# A nanobody against a YcaO domain-containing protein

How does one small protein grip a surface that is positive at one end, greasy in the middle and negative at the other? That is the problem posed by this site on a YcaO domain-containing protein from Actinocatenispora. Every structure we discuss is computed, and each shift in binding is a prediction that no measurement has confirmed.

Here is the target: MTDETTAYDAEHDTIDLAALTGGALPRRFAICTYSDDDGEPSLRYWGLQTADTAIGFGRGAVHSAASAERIARRLSLVYDVELLWLDPPPTSPDI

Here is the starting nanobody: QVQLVESGGGLVQAGGSLRLSCAASERLSDDYVMGWFRQAPGKEREFVAAILLDDPYSDYADSVKGRFTISRDNNKNTISLQMNSLKPEDTAVYYCAARKAGFGPGSRRLYDHWGQGTQVTVSS

Predicted complex (target, then binder):
């Protein structure tokens, strides 16, 4: 049996972050762009998506929108983009 | 099946203004991009401006920033291009175009709906 300590065994064990966040935890994402010259992808932004907000950052800039998809769609006006999730989508409200 | 129809082109003196309009034959879904391209004689078609239909976000070619403004109407069937401080090098056929906002290699170049174009001529 492997025990994994969550939140670094925080002193506030009575705080239930899932309950405070309405059962939704943030999801990490990345946005990559494809080079016009050789089609090779490169990382442009790291990001974090909460229930109603996404923030992407990199290259000295910060972008925010209601969702990671909206940030990526805005970039797609100028770049060929890919939105990549580092965390899986929720499969139920309890997870 | 979607038809795009441009209007508002014409002849104008340098320093003047024109407003182009593009009407779609039916409402495009919110995940579409509409934009303007232009082609001068003997040149390749070039990007001018684009706007997301579900988001007040737009972008421009460097050559027109500060002079041209793309906008959409409330029902998202029509976009406009306000062209101010026109120069002779703006002379071209202007095309309205639409695509789904999408991801992946080459996706920003895959405009699949095009108008027939409207001529803009800027005299010196």
């Amino acid at each position: 049996m492997t025990d994994e300590t969550t939140a670094y065994d925080a002193e506030h064990d009575t705080i239930d972050l899932a309950a405070l966040t309405g059962g939704a935890l943030p999801r990490r994402f990345a946005i990559c762009t494809y080079s016009d010259d050789d089609g090779e992808p490169s990382l442009r932004y790291w990001g974090l998506q909460t229930a109603d907000t996404a923030i992407g950052f990199g290259r000295g800039a910060v972008h925010s929108a209601a969702s990671a998809e909206r940030i990526a769609r805005r970039l797609s006006l100028v770049y060929d983009v890919e939105l990549l999730w580092l965390d899986p989508p929720p499969t139920s409200p309890d997870i | 099946q979607v038809q795009l129809v441009e209007s508002g082109g014409g002849l104008v003196q340098a320093g003047g203004s024109l407003r182009l309009s593009c009407a779609a034959s039916e409402r495009l879904s919110d995940d579409y991009v509409m934009g303007w391209f232009r082609q001068a004689p003997g040149k390749e078609r070039e990007f001018v401006a684009a706007i997301l239909l579900d988001d007040p976000y737009s972008d421009y070619a460097d050559s027109v920033k500060g002079r041209f403004t793309i906008s959409r109407d409330n029902n998202k069937n029509t976009i406009s291009l306000q062209m101010n401080s026109l120069k002779p090098e703006d002379t071209a056929v202007y095309y309205c175009a639409a695509r789904k906002a999408g991801f992946g290699p080459g996706s920003r170049r895959l405009y699949d709906h095009w108008g027939q174009g409207t001529q803009v001529t800027v005299s010196s």

Numbering runs sequentially along each chain, without an antibody scheme. A target helix presents R70, R73 and R74, then hydrophobic L77 and V78. Beyond it lie the loop acids D36 and D80, and the strand residues Y34 and V81.

The binder meets the arginines with D54 and D55 of CDR2, and covers L77 with V33, L52, Y57 and D59. Its CDR3 runs past the helix and strand to the acids. Each step changes the binder and is compared with the reference, the best design so far.

## The helix face and the acidic loops

We begin with Y57F and G104A, and predicted affinity falls. Binder Y57 lies against target R74 and L77, while G104 makes a backbone hydrogen bond with target V81. The variant cannot be placed with confidence. Either the lost hydroxyl or the added methyl on a closely approaching backbone could be responsible.

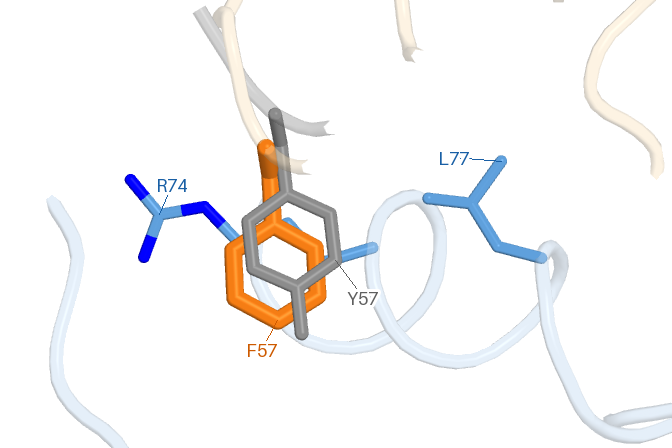
Y57F beside R74 and L77, with the old side chain gray, the new one orange and target residues blue. Throughout, dashed lines are the polar contacts of just the one model drawn; the description keeps to bonds found in a majority of the models.

Next come G102S and R108I, which are predicted to be beneficial. Position 102 only grazes target S76 either way. Binder R108 forms salt bridges with target D36 and D80; isoleucine gives these up but keeps the packing on V78 and Y79 and the backbone hydrogen bond to D80. The binder's framework F47 also gains contact with V78. Perhaps hydrophobic packing is enough here, with binder R109 still serving the acids. Both changes enter the reference.

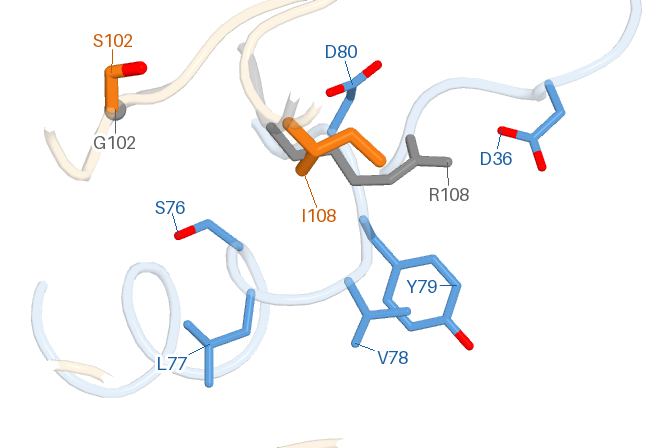
R108I and G102S, with target D36, S76, V78, Y79 and D80.

## Around target A72 and L77

S58A with F103L is predicted to be neutral, so the reference stays. Position 58 remains marginal to target L77. The binder's phenylalanine spreads over target E69, A72, R73, S76 and V81, whereas leucine reaches only A72 and V81. The ring's broader footprint appears dispensable.

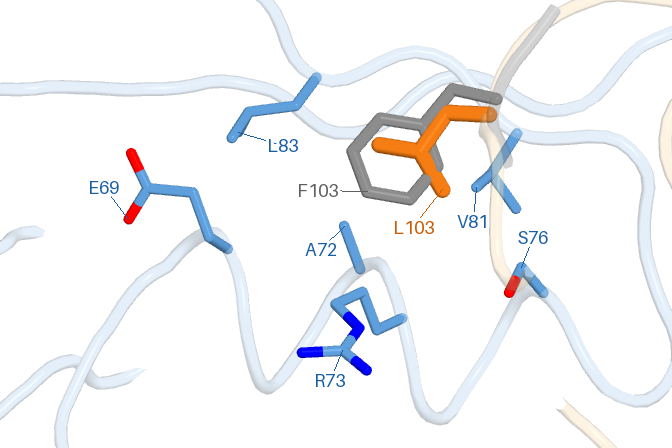
F103L near target E69, A72, R73, S76 and V81.

Now pair F103L with V33A, and predicted affinity falls sharply. No reliable pose emerges. Since F103L was just tolerated with another partner, suspicion rests on shortening V33, the CDR1 residue that packs against target L77.

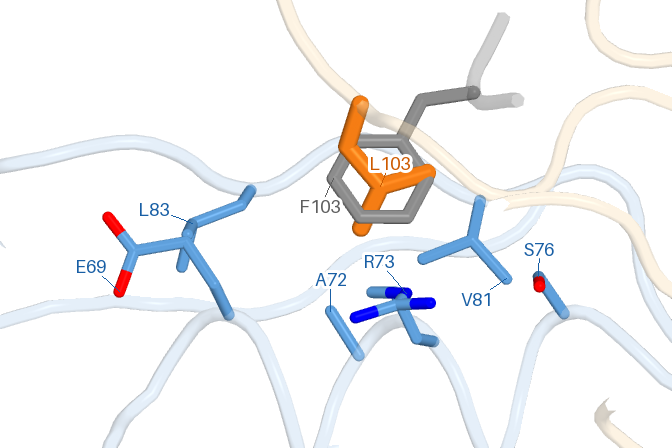
F103L with target A72, R73 and V81 among its neighbors.

The combination of D55Y and I108D is predicted to be strongly deleterious, and its placement is uncertain. Tyrosine removes the charge that pairs with target R74. Aspartate puts a negative charge where isoleucine meets target V78, Y79 and the already negative D80. Either is a plausible cause.

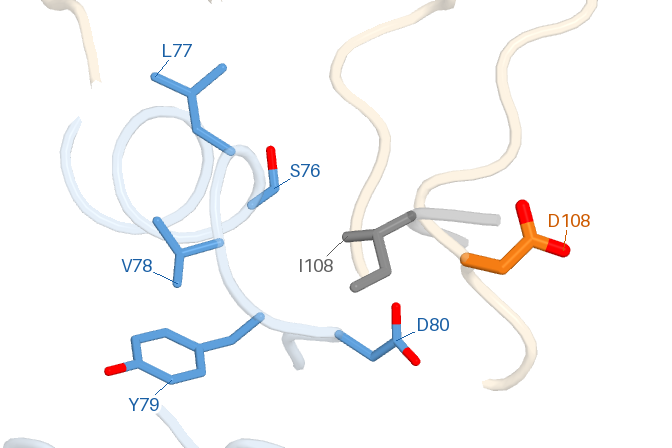
I108D beside target V78, Y79 and D80.

With V33W and S102L, predicted affinity drops steeply. Both add bulk, one where valine sits against target L77 and the other where serine skims S76. Crowding is a reasonable guess, but there is no trustworthy pose in which to check it.

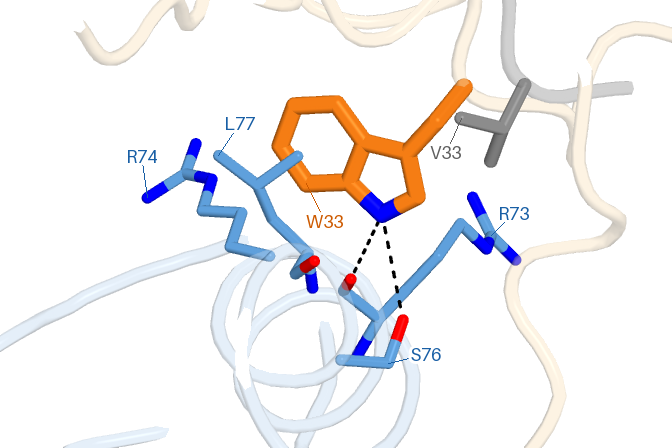
V33W near target R73, R74, S76 and L77.

## The target's arginines

Take I51L and D55E: predicted affinity rises. Position 51 stays at the fringe of target L77. In the reference, binder D55 touches target R70 but forms a salt bridge only with R74; glutamate packs against both and bridges both. Its extra methylene probably gives the carboxylate the reach it needs, although I51L is not tested alone. We carry both forward.

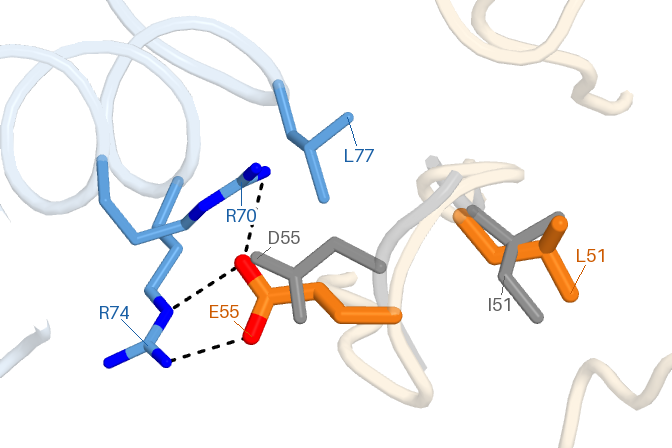
D55E and I51L, with target R70, R74 and L77.

The next step combines D54E, D59V, F103L and S107Y, and is predicted to be highly deleterious. Locally, little looks amiss. Binder E54 still bridges target R70 and R73, V59 and L103 keep their predecessors' partners, and Y107 makes a backbone hydrogen bond to D80. However, binder E55 loses target R70, and F47 loses V78. The two glutamates may compete for one arginine, but four changes leave the cause open.

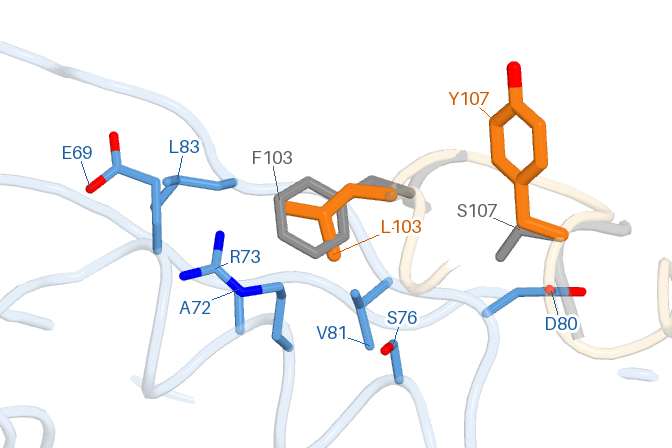
F103L and S107Y, with target A72, R73, D80 and V81.

## CDR3 and its neighbors, from helix to strand

For P105A with S107R, predicted affinity falls a long way. Binder P105 rests on target Y34, while alanine merely brushes E82, and the new arginine finds no salt bridge with D80. Binder G106 loses its hydrogen bond to D80, and I108 its packing on Y79 and D80. This spreading loss suggests that proline helps hold the loop's shape.

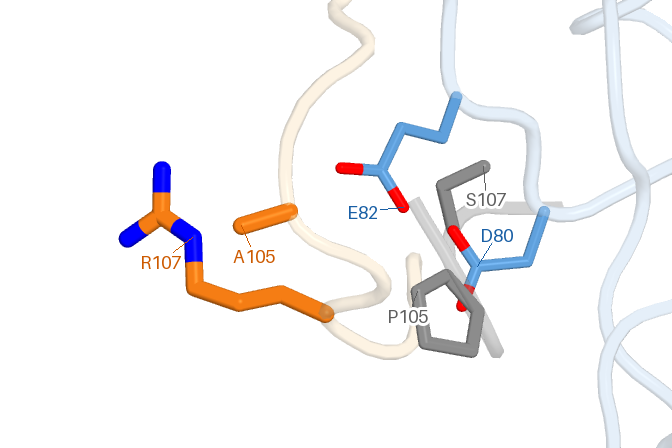
S107R and P105A near target D80 and E82, with the old binder laid onto the new pose.

D30E and S107L together leave predicted affinity about level, and neither is kept. Binder position 30 goes from a faint contact with target R73 to no steady one, and leucine at 107 hardly touches D80, like the serine it replaces. Neither side chain seems to contribute much.

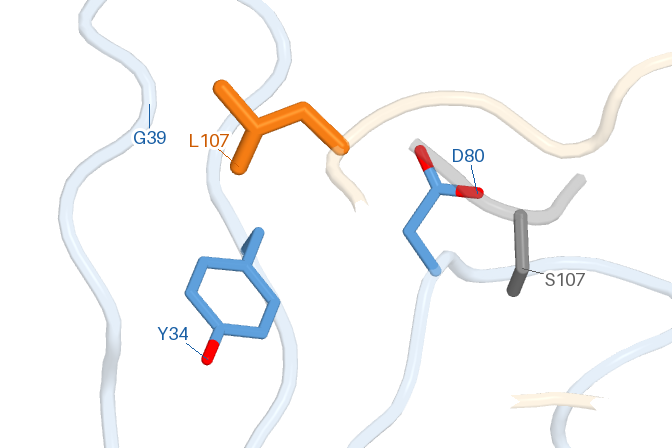
S107L near target Y34, G39 and D80, with the old binder laid onto the new pose.

We turn to L52I, R99S, F103N and G104Y, a set predicted to be severely deleterious. In the reference, L52 packs on target R74 and L77, R99 hydrogen-bonds to the S76 backbone, F103 covers A72, R73 and V81, and G104 pairs with the V81 backbone. All four sites are altered at once and no dependable pose results, so we cannot divide the blame.

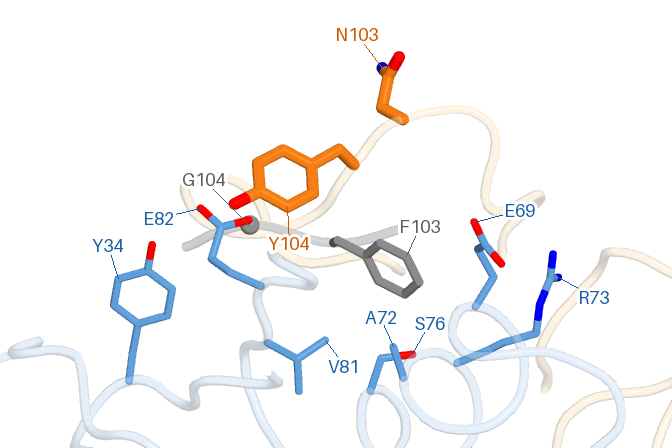
G104Y and F103N near target A72, R73 and V81, with the variant laid onto the earlier design's pose.

On introducing A101K and I108T, we see predicted affinity fall heavily, with no convincing pose. Lysine brings positive charge to a position that packs against target R73. Threonine keeps isoleucine's branching but offers less hydrophobic surface to target V78 and Y79. Repulsion, poorer packing or both could be at work.

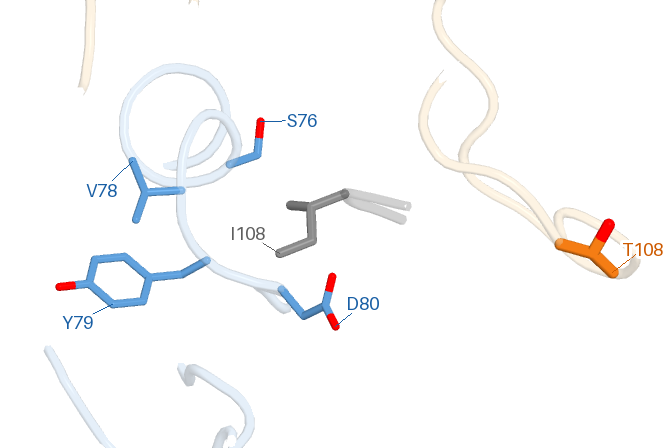
I108T beside target V78, Y79 and D80, with the variant laid onto the earlier design's pose.

Y57M plus G106R is predicted to be markedly deleterious. Methionine keeps target R74 but loses the tyrosine's contact with L77. Arginine at 106 makes no steady contact, forfeiting glycine's backbone hydrogen bond to D80. Binder R109 moves onto target V78 and Y79, while F47 loses V78 and I108 loses Y79, so the hydrophobic center appears disturbed.

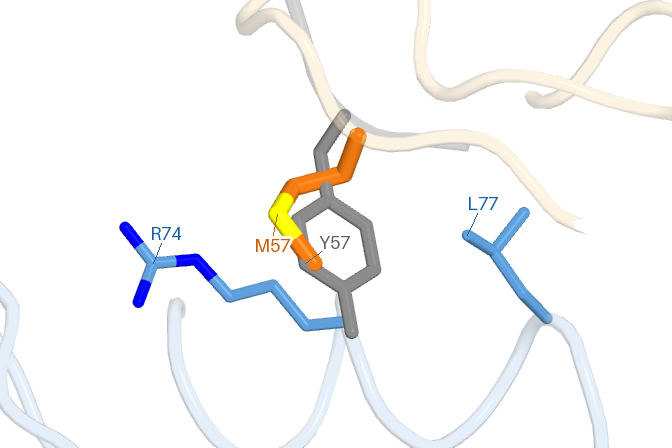
Y57M beside target R74 and L77.

## The hydrophobic center and its rim

Consider L51I, S58G, F103L and L110G: together they are predicted to be beneficial. The contacts do not explain why. Positions 51 and 58 stay peripheral to target L77, and 110 has no steady contact before or after. Leucine at 103 retains only target A72, and binder A101 stops packing on R73. The glycines might let the loops settle differently, but that is speculation. This becomes the reference, with isoleucine restored at 51.

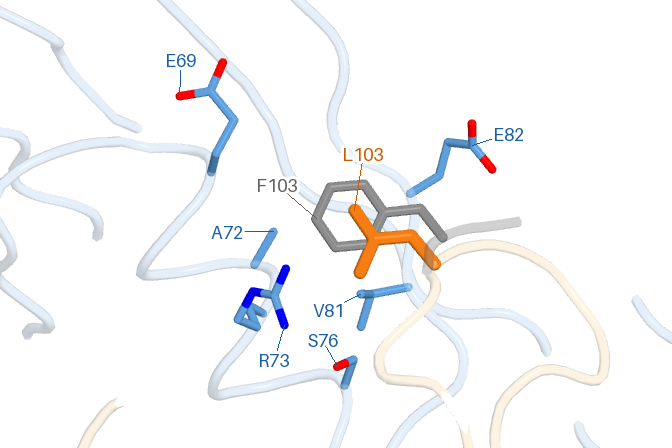
F103L near target A72, R73 and V81.

With V33A, R99L, A101I and I108L, predicted affinity falls. Binder A33 scarcely reaches target L77, and L99 cannot make arginine's hydrogen bond to S76. I101 gains packing on target R73 and S76, but L108 trades V78 and Y79 for Y34. CDR3 seems to slide: binder L103 now pairs with the backbone of target L83, while G104 loses V81 and P105 loses Y34. The new contacts apparently do not repay the old.

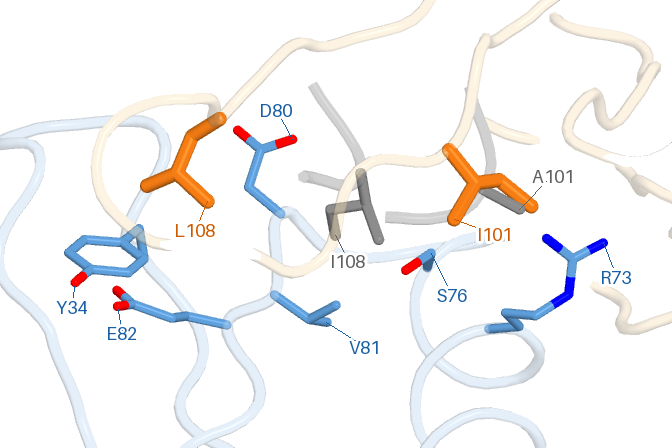
I108L and A101I near target Y34, R73, S76 and D80, with the old binder laid onto the new pose.

R99Y and G106N bring a large fall in predicted affinity, and the complex cannot be modeled confidently. Both positions supply hydrogen bonds, to the target's S76 backbone and to D80 respectively. Tyrosine may not reproduce arginine's reach, and asparagine may not suit a turn built around glycine.

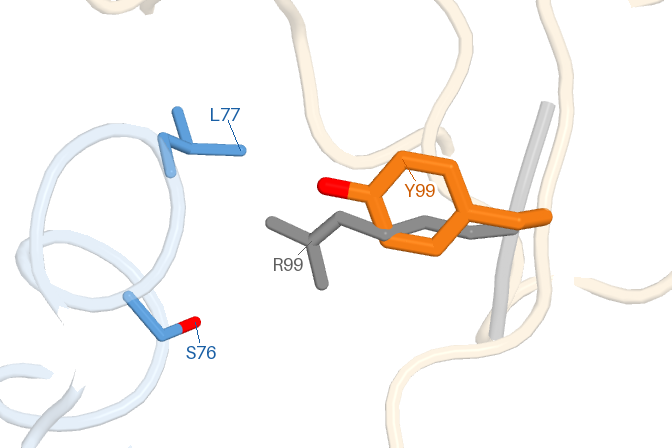
R99Y near target S76 and L77, with the variant laid onto the earlier design's pose.

The pair G58R and D59E is predicted to be deleterious. Arginine remains at the edge of target L77, and glutamate packs on L77 and V78 as aspartate does. Binder L103 gains target V81, while A50 loses L77. That lost contact may matter, but these small shifts offer no clear explanation.

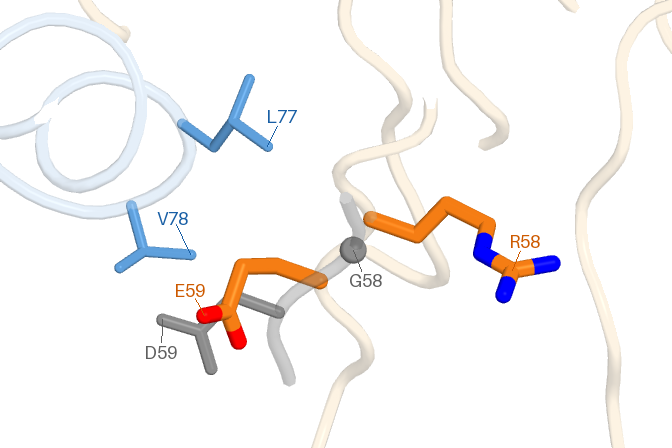
D59E and G58R beside target L77 and V78.

When we make S107D and I108T, predicted affinity falls sharply and the pose becomes unreliable. In the reference, both backbones hydrogen-bond to target D80. Aspartate may repel that acid, while threonine again reduces the hydrophobic surface facing V78 and Y79.

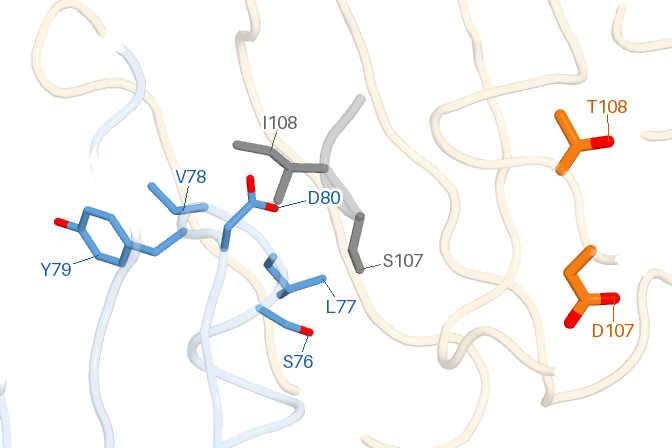
I108T and S107D near target V78, Y79 and D80, with the variant laid onto the earlier design's pose.

## The whole interface

The best design carries D55E, S58G, G102S, F103L, R108I and L110G. Its predicted affinity is far above that of the start, and its modeled interface is moderately confident.

Its sequence is: QVQLVESGGGLVQAGGSLRLSCAASERLSDDYVMGWFRQAPGKEREFVAAILLDEPYGDYADSVKGRFTISRDNNKNTISLQMNSLKPEDTAVYYCAARKASLGPGSIRGYDHWGQGTQVTVSS

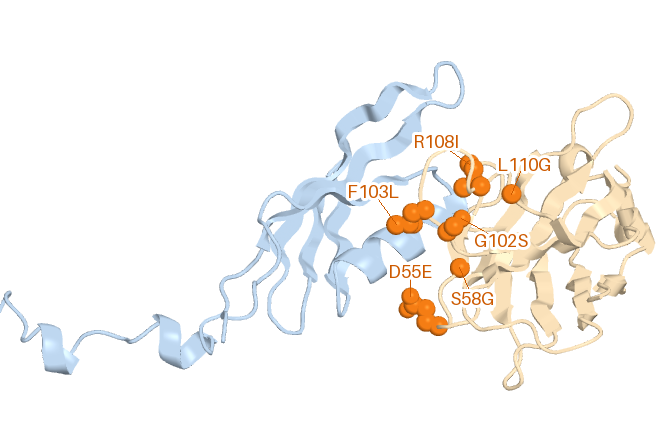
The final complex, with the target pale blue, the binder pale orange and side chains that differ from the start as orange spheres.

So what does this target want? Because the changes come in groups, lessons about single positions are inferences. Facing target R70, R73 and R74, the predictions favor two acids, aspartate at binder 54 and glutamate at 55. Over target L77 and V78, they favor a close-fitting cover from binder V33, F47, A50, L52, Y57 and D59, completed by isoleucine at 108.

In CDR3, they favor R99 for the target's S76 backbone and R109 for D36 and D80. Between these, binder G104, P105 and G106 meet target V81, Y34 and D80, and every variant that replaces one of them is predicted to bind less well. There is more freedom at binder 103, where phenylalanine or leucine serves, and at 107, where serine or leucine does.

The predictions argue against resizing binder V33, replacing Y57 or R99, putting a small polar residue at 108, or bringing like charges toward the target's arginines and acids.